# A helical minibinder against a bacterial thioesterase domain

The target is a thioesterase domain-containing protein from Pseudomonadota. Its binding site is a stretch of β-sheet bordered by a short loop.

Target sequence: MSDTTNDINALLRARLPAGAPLQIPPPCLLDMQGEPVDYVEGQSLAMRFPVLPRYQNPIGHMQGGFIVAALDNTLGPFSYLIAPPSVTTSLNTQYLRPVTQEMPHIVCHARLVERTRTQLFLAGEVRDDAGRVLVMCQAVCQILPQKAG

The starting design is an 87-residue minibinder: GPMELLREVLLLLGLSASARATLAQIGRNLVEQAVATGDDSQFLDFAKGLAEAVPPEKQAEFRRGMERVLRELREEIRREAARRRRS

Backbone model:
């Protein structure tokens, strides 16, 4: 596990609510073999995913639902790093270019667009090794009510 | 329609062109959802959240602009409901 991965997982664990039965990294991220590769505090997170054969549609492209899962597995940890707990209420995706078998990896990027008291507005994108944008997304997260201390 | 008015309102936020484009896309998605479902509650939550980011001196202009956006959205919801009854 890289120093970047260990650092980000440690940051995520430090943000866990007391007594919460949360697994970091979560099982879905482990299944997709996602690996954080860059974090700019408060601004962006990048997560690398291998393009796995078992996620292919009949023509050999990564199925869109699994691409969105990779994006959500990047947006979720990012939201935890920058804000109180939230739930994603909208995630909309535009598929610009296919994710093909010839790509060994994709990199999913999450970044903060705007944060208010009640919401996070996030942008995400999937890039190939050449840095071309393959998929874009926009997310709205509703920040959960915080109990008064 | 409501998207043209929303783009004008987003200029009040003092954000980069990139950030405004992303918020406009979020707004479009929520407008389309509201028209499809007849429920504008998530668009209302979006609008309330954005109000928190508006400078105090622009709050009145933001409120007036967003009221126009909501009026246009609700009219489009009504037109879509009428279209579905006729089909």
């Amino acid at each position: 596990m890289s120093d970047t991965t260990n650092d980000i997982n440690a940051l995520l664990r430090a943000r866990l609510p007391a007594g919460a039965p949360l697994q970091i990294p979560p099982p879905c991220l482990l299944d997709m073999q996602g690996e954080p590769v860059d974090y700019v505090e408060g601004q962006s997170l990048a997560m690398r995913f291998p393009v796995l054969p078992r996620y292919q549609n009949p023509i050999g492209h990564m199925q869109g639902g699994f691409i969105v899962a990779a994006l959500d597995n990047t947006l979720g940890p990012f939201s935890y790093l920058i804000a109180p707990p939230s739930v994603t209420t909208s995630l909309n995706t535009q598929y610009l270019r296919p994710v093909t078998q010839e790509m060994p990896h994709i990199v999913c990027h999450a970044r903060l667009v705007e944060r208010t008291r009640t919401q996070l507005f996030l942008a995400g994108e999937v890039r190939d090794d050449a840095g071309r944008v393959l998929v874009m997304c926009q997310a709205v997260c509703q920040i959960l009510p915080q109990k008064a201390g | 329609g409501p998207m043209e008015l929303l783009r004008e309102v987003l200029l009040l936020l003092g954000l980069s062109a990139s950030a405004r484009a992303t918020l406009a896309q979020i707004g479009r998605n929520l407008v389309e959802q509201a028209v499809a479902t007849g429920d504008d509650s998530q668009f209302l939550d979006f609008a309330k959240g954005l109000a928190e980011a508006v400078p105090p001196e622009k709050q009145a202009e933001f409120r007036r602009g967003m009221e126009r956006v909501l009026r246009e959205l609700r009219e489009e919801i009504r037109r879509e409901a009428a279209r579905r009854r006729r089909s």

Nothing here has been assayed: every structure and every effect on binding is a model's prediction.

The target's strands present Val113, Phe121 and Val140 among polar residues such as Asn92, Arg111, Glu114, Gln119 and Gln138, while Thr116, Arg117 and Thr118 form the loop. At the outset, binder helix 2 lies on the strands through Thr22, Leu23, Gln25, Ile26 and Asn29. Helix 3 sets Phe46 and Leu50 against target Phe121, and its Glu52 forms a salt bridge with target Arg117.

All changes are in the binder. Each mutant is built from, and compared with, the best design so far, called the template.

## Helix 2 on the sheet

Binding is evaluated for p.Ile26Phe, which is predicted to hurt it. In the template, Ile26 rests on target Phe121, Gln138 and Val140; with phenylalanine there, the binder cannot be placed reliably. Both side chains are hydrophobic, so the likely difficulty is fitting a broad, rigid ring where a compact branched group sat. Ile26 stays.

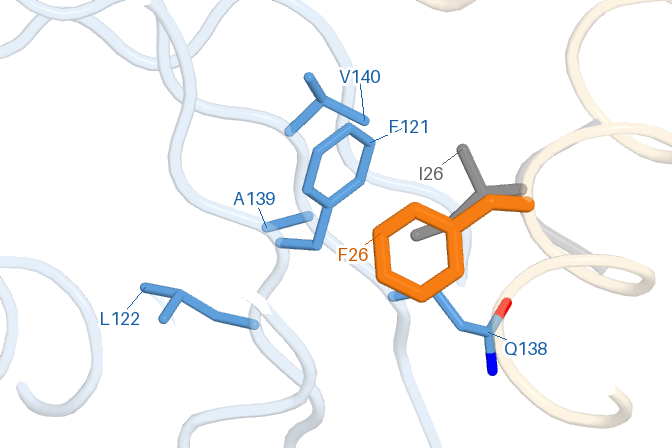
The p.Ile26Phe change near target Phe121, Gln138 and Val140, with the old side chain gray, the new one orange and target residues blue. These views use one predicted model apiece and draw its polar contacts as dashes; some don't hold up in repeat predictions, and the text doesn't count them.

The predicted effect of p.Thr22Glu with p.Glu61Ser, judged against the template, is an improvement. Thr22 only leans on target Val113, whereas the longer Glu22 keeps that contact and reaches target Arg111 in a salt bridge. Elsewhere, binder Glu52 gains a hydrogen bond to the backbone of target Thr118, and Ile26 leaves target Val140. Position 61, in helix 4, has no lasting contact in either form, so the new charge pair is the likelier cause, though this mutant does not isolate it. Both changes enter the template.

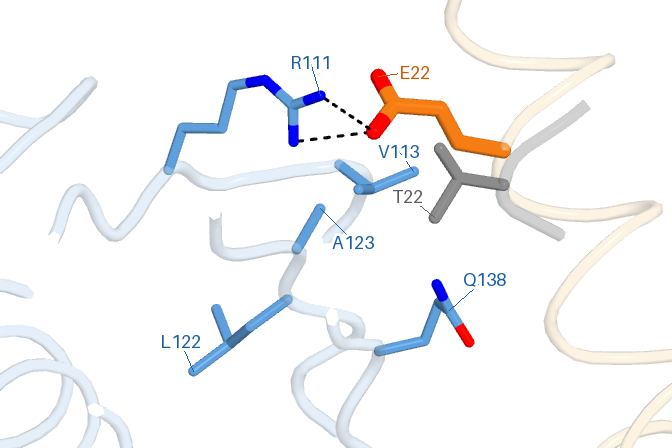
The p.Thr22Glu change with target Arg111, Val113 and Gln138.

## Along helix 3

Note that p.Gln42Asn with p.Leu50Phe is expected to weaken the complex greatly. In the template, Gln42 grazes target Thr89 and Ser90, and Leu50 lies against target Phe121. The mutant has no dependable binding mode. A shorter amide may fall short of the strand, or a ring may crowd the target's phenylalanine; the two possibilities cannot be separated, and neither change is kept.

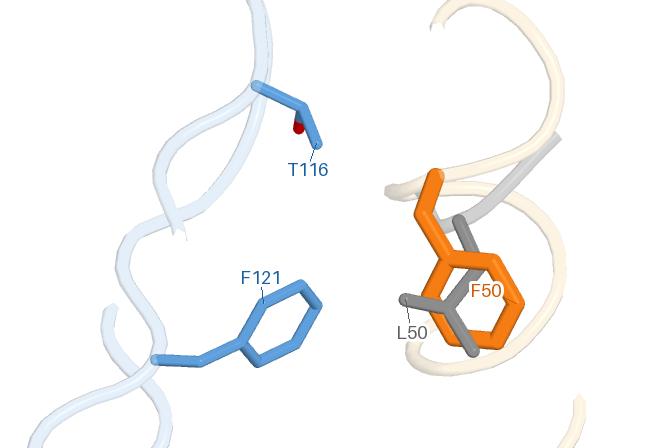
The p.Leu50Phe change near target Thr116 and Phe121, with the mutant laid onto the template's pose.

Evaluated alone, p.Ala53Glu is predicted to help binding. Ala53 only brushes target Glu114 and Thr116, and the new carboxylate lies close to that of Glu114, an arrangement that ordinarily repels. The surroundings also shift: binder Leu30 meets target Val140, the backbone hydrogen bond to target Gln119 passes from binder Asp45 to Phe46, and Glu52 loses its hold on target Thr116. The local contacts do not explain the gain, although a slight reseating of the binder might. Glu53 is carried forward.

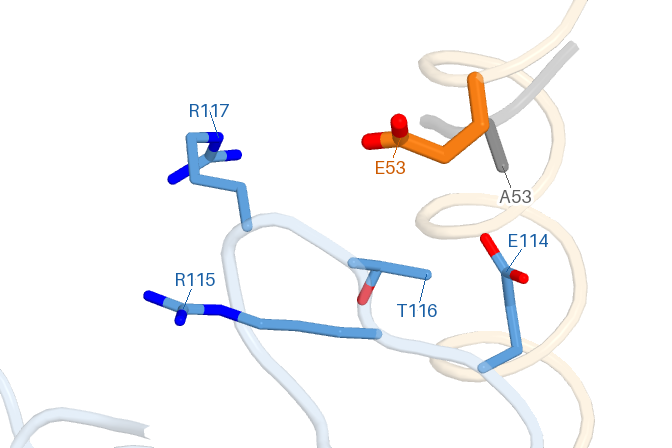
The p.Ala53Glu change beside target Glu114, Arg115, Thr116 and Arg117.

## The charged rim and its neighbours

Against this template, the computed effect of p.Glu22Ala on binding is a large reduction. Alanine can neither pair with target Arg111 nor cover as much of target Val113, and the complex no longer takes a well-defined form. This single change shows that the prediction depends on the Glu22 side chain, plausibly for both its charge and its reach. The glutamate remains.

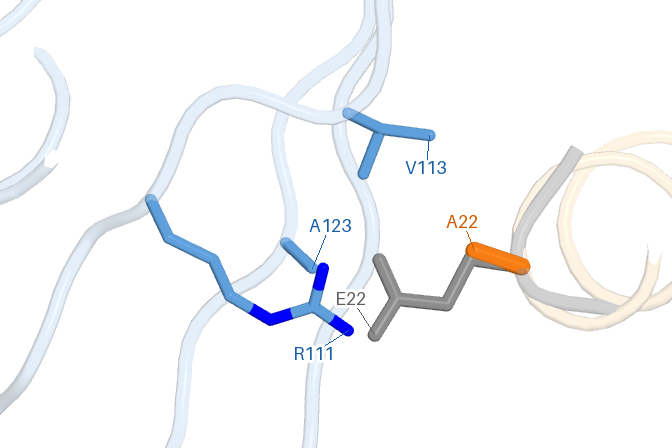
The p.Glu22Ala change with target Arg111, Val113 and Ala123.

The pair p.Gln42Asn and p.Glu52Ala is expected to leave the complex much weaker. Gln42 lightly touches target Thr89, Ser90 and Gln119, and Glu52 pairs with target Arg117; neither replacement holds a persistent contact. Binder Leu30 also leaves target Val140, and the Phe46 backbone loses target Gln119. The missing salt bridge is an obvious suspect, but Asn42 appears in the earlier unfavorable pair too and may share the cost. The template is unchanged.

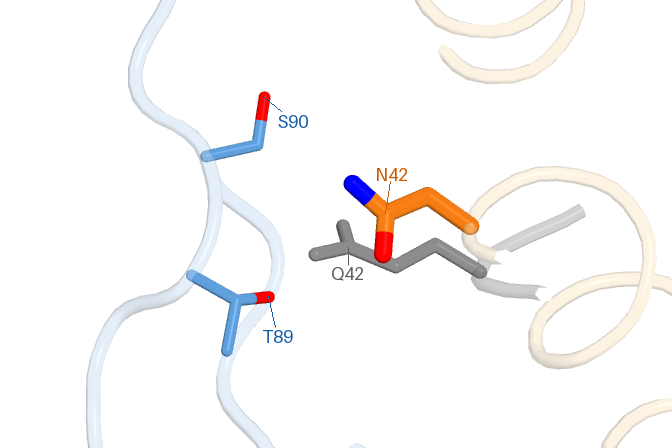
The p.Gln42Asn change near target Thr89 and Ser90.

Binding is next evaluated for p.Leu30Ile with p.Glu53Ser, which together are predicted to hurt it. Ser53 replaces the like-charge encounter with a hydrogen bond to target Glu114, and binder Glu52 bonds to the backbone of target Arg117. However, Ile30, which branches closer to its backbone than leucine does, loses the contact with target Val140, and the Phe46 backbone parts from target Gln119. These losses may outweigh the more attractive polar chemistry. Neither change is adopted.

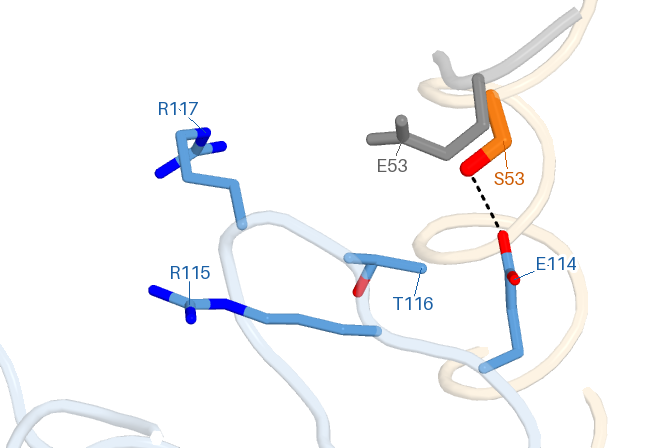
The p.Glu53Ser change beside target Glu114, Thr116 and Arg117.

The modelled effect of p.Phe46Trp with p.Glu52Asp is a steep reduction in binding. In the template, Phe46 meets target Phe121 and bonds through its backbone to target Gln119, while Glu52 reaches target Arg117. No trustworthy arrangement emerges for the mutant. Tryptophan may be too bulky, and aspartate, one methylene shorter than glutamate, may hold its charge too far from the arginine. Both are set aside.

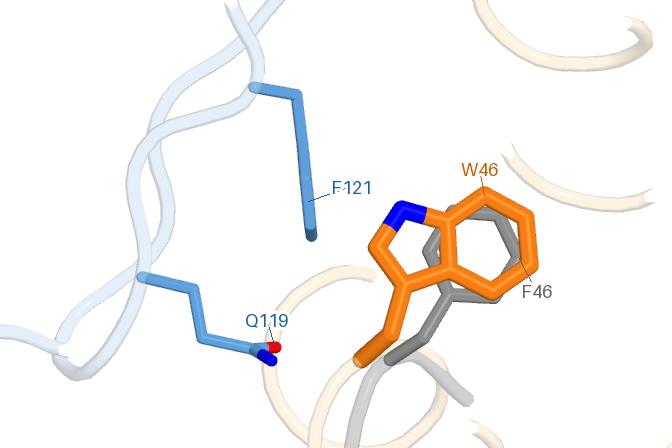
The p.Phe46Trp change near target Gln119 and Phe121, with the mutant superposed on the template's pose.

## Around target Phe121

Note that p.Gly49Leu is expected to weaken the complex severely. Gly49, in helix 3, just skims target Thr116, and with leucine in its place the binder's position becomes uncertain. A faint contact at glycine need not mean spare room: the helix probably passes too close to the loop to admit a large branched side chain. The change is dropped.

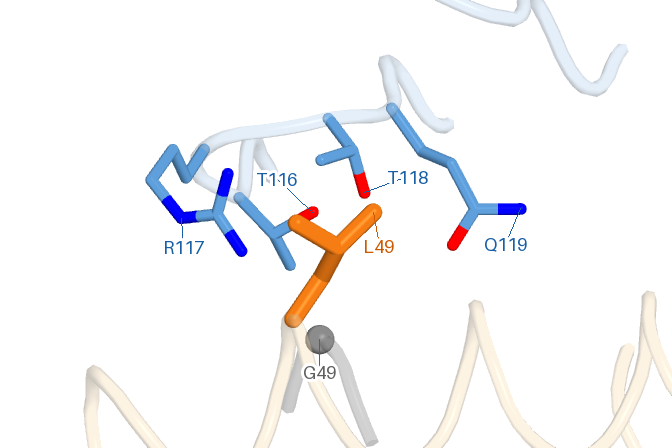
The p.Gly49Leu change facing target Thr116, Arg117, Thr118 and Gln119, with the mutant laid onto the template's pose.

Tested together, p.Ala19Gly and p.Ile26Lys are predicted to hurt binding badly. Ala19 sits at the fringe of target Val113, and Ile26 now lies across target Val113, Phe121 and Gln138. The mutant yields no convincing complex. Lysine would bring a charge into a largely nonpolar contact, while glycine tends to loosen a helix, so either could be responsible. The template keeps both residues.

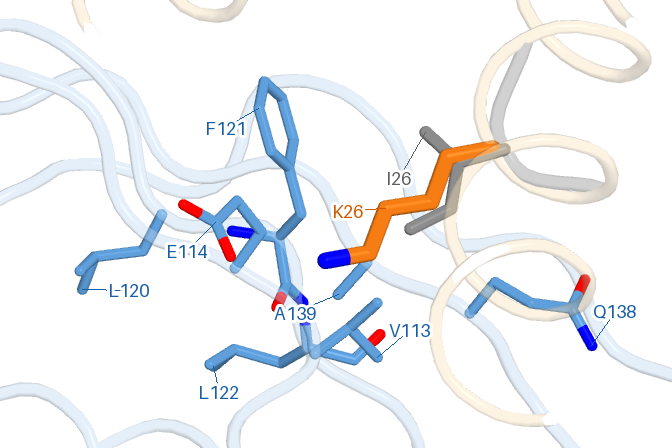
The p.Ile26Lys change near target Val113, Phe121 and Gln138, with the mutant overlaid on the template's pose.

Judged against the template, the predicted effect of p.Phe46Glu is a large reduction in binding. The ring that lies against target Phe121 gives way to a carboxylate, and the binder no longer docks with any certainty. Removing hydrophobic surface and partly shielding a charge from water would both be costly here. The change is not retained.

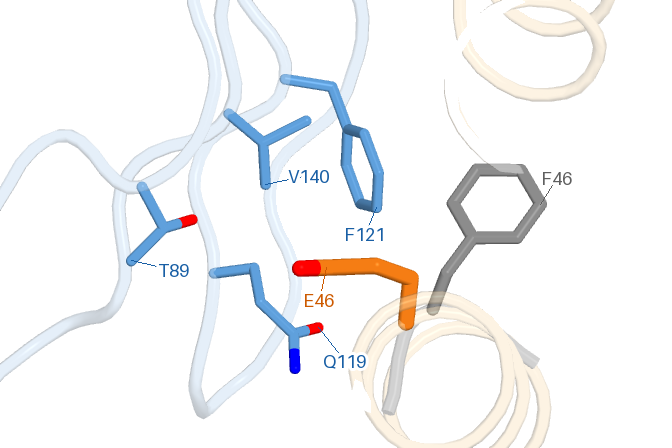
The p.Phe46Glu change among target Thr89, Gln119, Phe121 and Val140.

The combination of p.Gln25Met and p.Leu50Tyr is expected to weaken the complex sharply. The template sets Gln25 against target Gln138 and Leu50 against target Phe121, but the mutant has no reliable placement. As with phenylalanine, an aromatic at position 50 may overfill the space. Methionine also removes a polar group beside the target's amide, so the cause remains open. Neither change is kept.

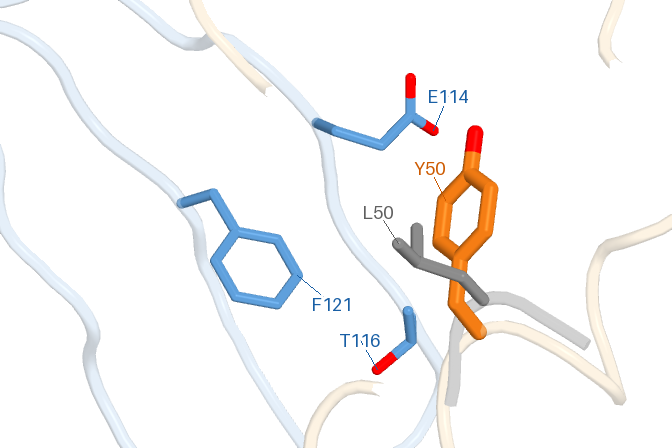
The p.Leu50Tyr change with target Glu114, Thr116 and Phe121.

Binding is evaluated for p.Phe46Met, which is predicted to help it. Like Phe46, Met46 lies against target Phe121 and donates or accepts a backbone hydrogen bond with target Gln119, so the contacts alone do not account for the gain. A flexible, nonpolar chain may settle against the target's ring more easily, a reading consistent with the results for charged glutamate and, less directly, bulky tryptophan. Met46 joins the template.

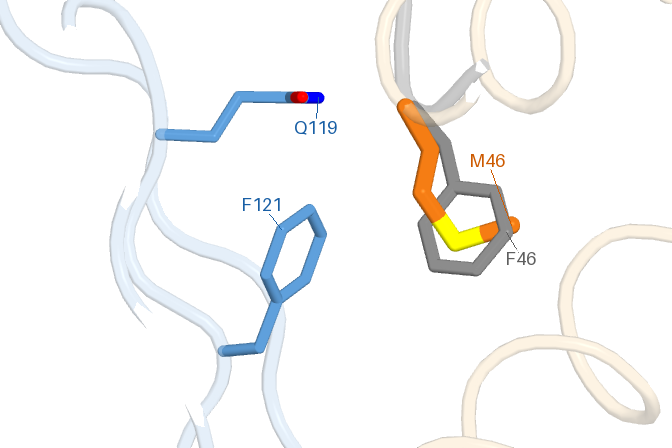
The p.Phe46Met change beside target Gln119 and Phe121.

## The flanks of the interface

The computed effect of p.Gln42Asp on binding is a large reduction. Gln42 makes only glancing contact with target Thr89, Ser90 and Gln119. Asp42 forms a salt bridge with target Lys147, but does so with the binder in a different pose. A short acidic side chain seems ill suited to the original arrangement, and the new charge pair apparently does not compensate. Gln42 stays.

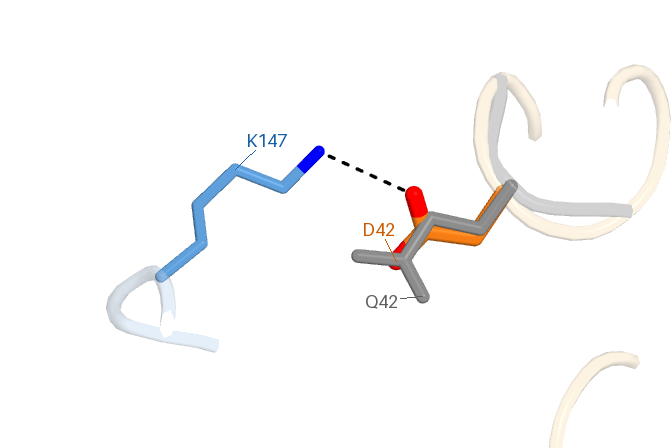
The p.Gln42Asp change with target Lys147, with the template binder laid onto the mutant's pose.

Note that p.Glu22Tyr with p.Gln42Met is expected to leave a far weaker complex. Tyrosine cannot reproduce the salt bridge from Glu22 to target Arg111, and methionine lacks the amide that Gln42 offers near target Thr89 and Ser90. The binder's location is left unresolved. The result agrees with that of p.Glu22Ala, although Met42 may also contribute. Both changes are discarded.

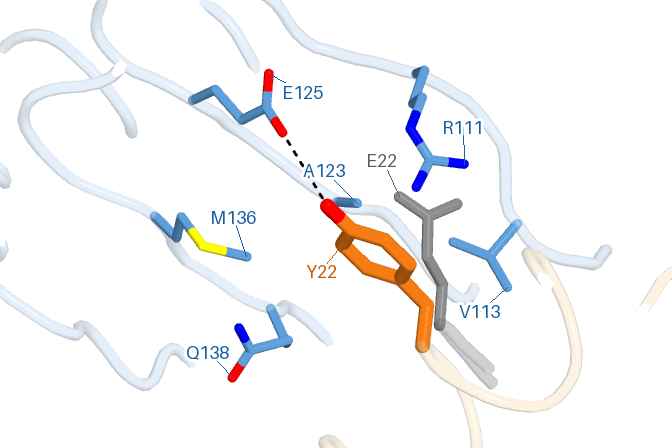
The p.Glu22Tyr change near target Arg111, Val113, Glu125 and Met136.

The pair p.Leu23Met and p.Leu50Gln is predicted to hurt binding. Met23 keeps the contacts of Leu23 with target Glu114 and Phe121 and adds target Val113. Leu50, however, rests on target Thr116 in this template, whereas Gln50 merely grazes target Glu114, Thr116 and Phe121. The Met46 backbone bond to target Gln119 disappears, as does the close approach of binder Glu53 to target Glu114. Looser packing by the polar glutamine is a plausible but unisolated cause. Both leucines remain.

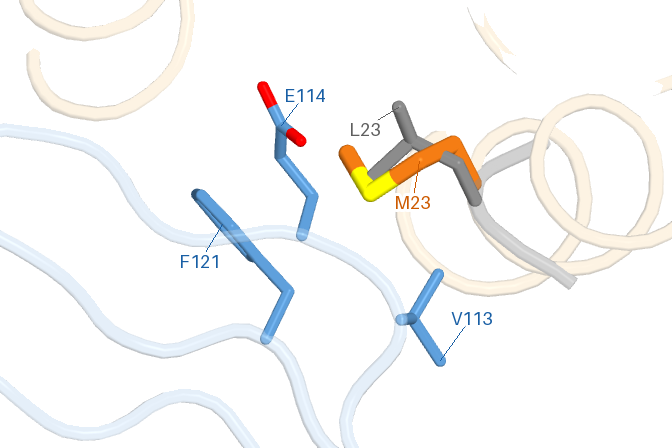
The p.Leu23Met change with target Val113, Glu114 and Phe121.

Judged against the template, the predicted effect of p.Asp45Asn is about neutral. Acid and amide alike sit at the edge of target Gln119 and Gln142, suggesting that this charge matters little. The Met46 backbone bond to target Gln119 and the Leu50 contact with target Thr116 both lapse without evident cost. The template retains Asp45.

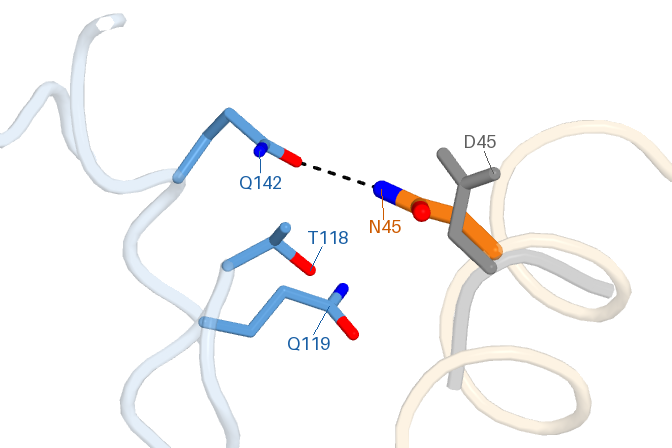
The p.Asp45Asn change near target Thr118, Gln119 and Gln142.

The change p.Gln33Lys is expected to leave the strength of the complex essentially unchanged. Gln33, in helix 2, scarcely reaches target Ser90, while Lys33 hydrogen-bonds to the backbone of target Thr89. Such a peripheral bond may only repay the cost of displacing water and restraining a flexible side chain. It is not carried forward.

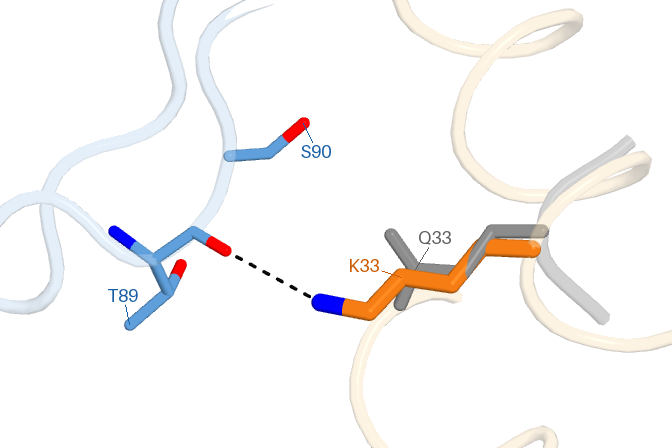
The p.Gln33Lys change beside target Thr89 and Ser90.

## Helix 3 at the target loop

Binding is evaluated for p.Leu5Gln with p.Gly49Ser, which are predicted to help it. Where Gly49 skims target Thr116, Ser49 nestles against both Thr116 and target Gln119 and hydrogen-bonds to each. The Met46 backbone bond to target Gln119 and the Leu50 contact with target Thr116 are lost. Serine appears small enough for a gap that leucine could not enter, and its hydroxyl suits the polar lining. Position 5, in helix 1, has no steady target contact before or after, so Ser49 is the likelier contributor, although it is never tested alone. Both changes are kept.

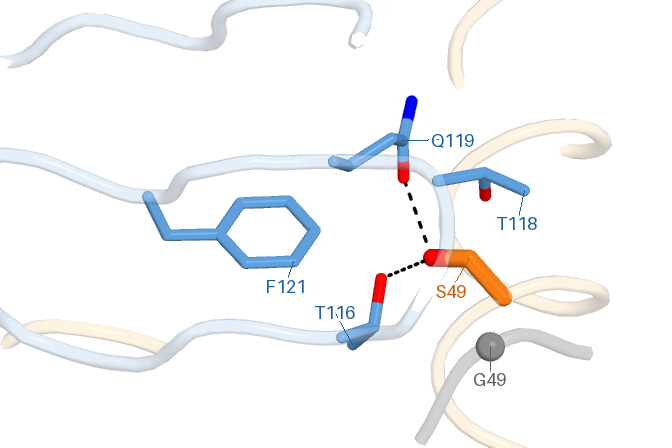
The p.Gly49Ser change among target Thr116, Thr118, Gln119 and Phe121.

## The assembled interface

This mutant is the best design overall. It carries p.Leu5Gln, p.Thr22Glu, p.Phe46Met, p.Gly49Ser, p.Ala53Glu and p.Glu61Ser, and its predicted binding is far better than that of the starting design, with a confidently modelled interface.

Final sequence: GPMEQLREVLLLLGLSASARAELAQIGRNLVEQAVATGDDSQFLDMAKSLAEEVPPEKQASFRRGMERVLRELREEIRREAARRRRS

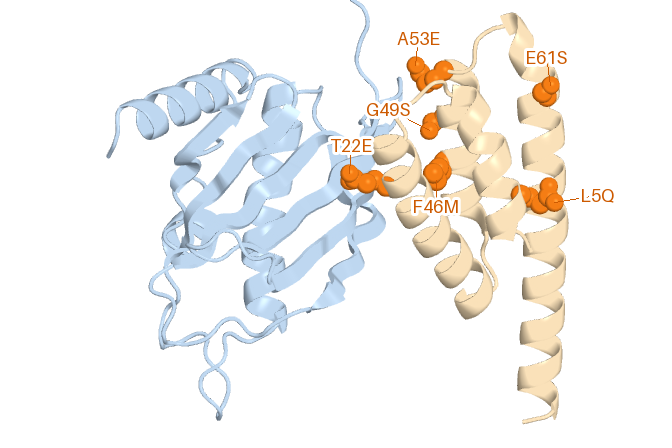
The whole final complex, with the target pale blue, the binder pale orange and side chains that differ from the start shown as orange spheres.

## What the target asks of a binder

The predictions favor an aliphatic cluster around target Phe121, built from binder Leu23, Ile26, Met46 and Leu50. Methionine is preferred to phenylalanine at 46. Phenylalanine at 26 and glutamate at 46 are each unfavorable alone; lysine at 26, tryptophan at 46, and aromatics or glutamine at 50 are suspect, but appear only in paired changes.

At the rim, the predictions favor long acidic side chains: Glu22 for target Arg111 and, on less direct evidence, Glu52 for target Arg117. Glu53 is also preferred to alanine despite neighbouring target Glu114; in the final model it rests on target Thr116.

Between these regions, position 49 is best served by a small hydroxyl that reaches target Thr116 and Gln119, and bulk there should be avoided. Position 42 favors glutamine, which in the final model hydrogen-bonds to the backbone of target Thr89; every mutant replacing it is predicted to bind much more weakly. Binder Gln25 and Asn29 complete the polar edge at target Gln138 and Asn92, while positions 33 and 45 tolerate the changes tried. Throughout, a new hydrogen bond or salt bridge is no guarantee of a predicted gain, and the favored designs are those that preserve the close fit around target Phe121.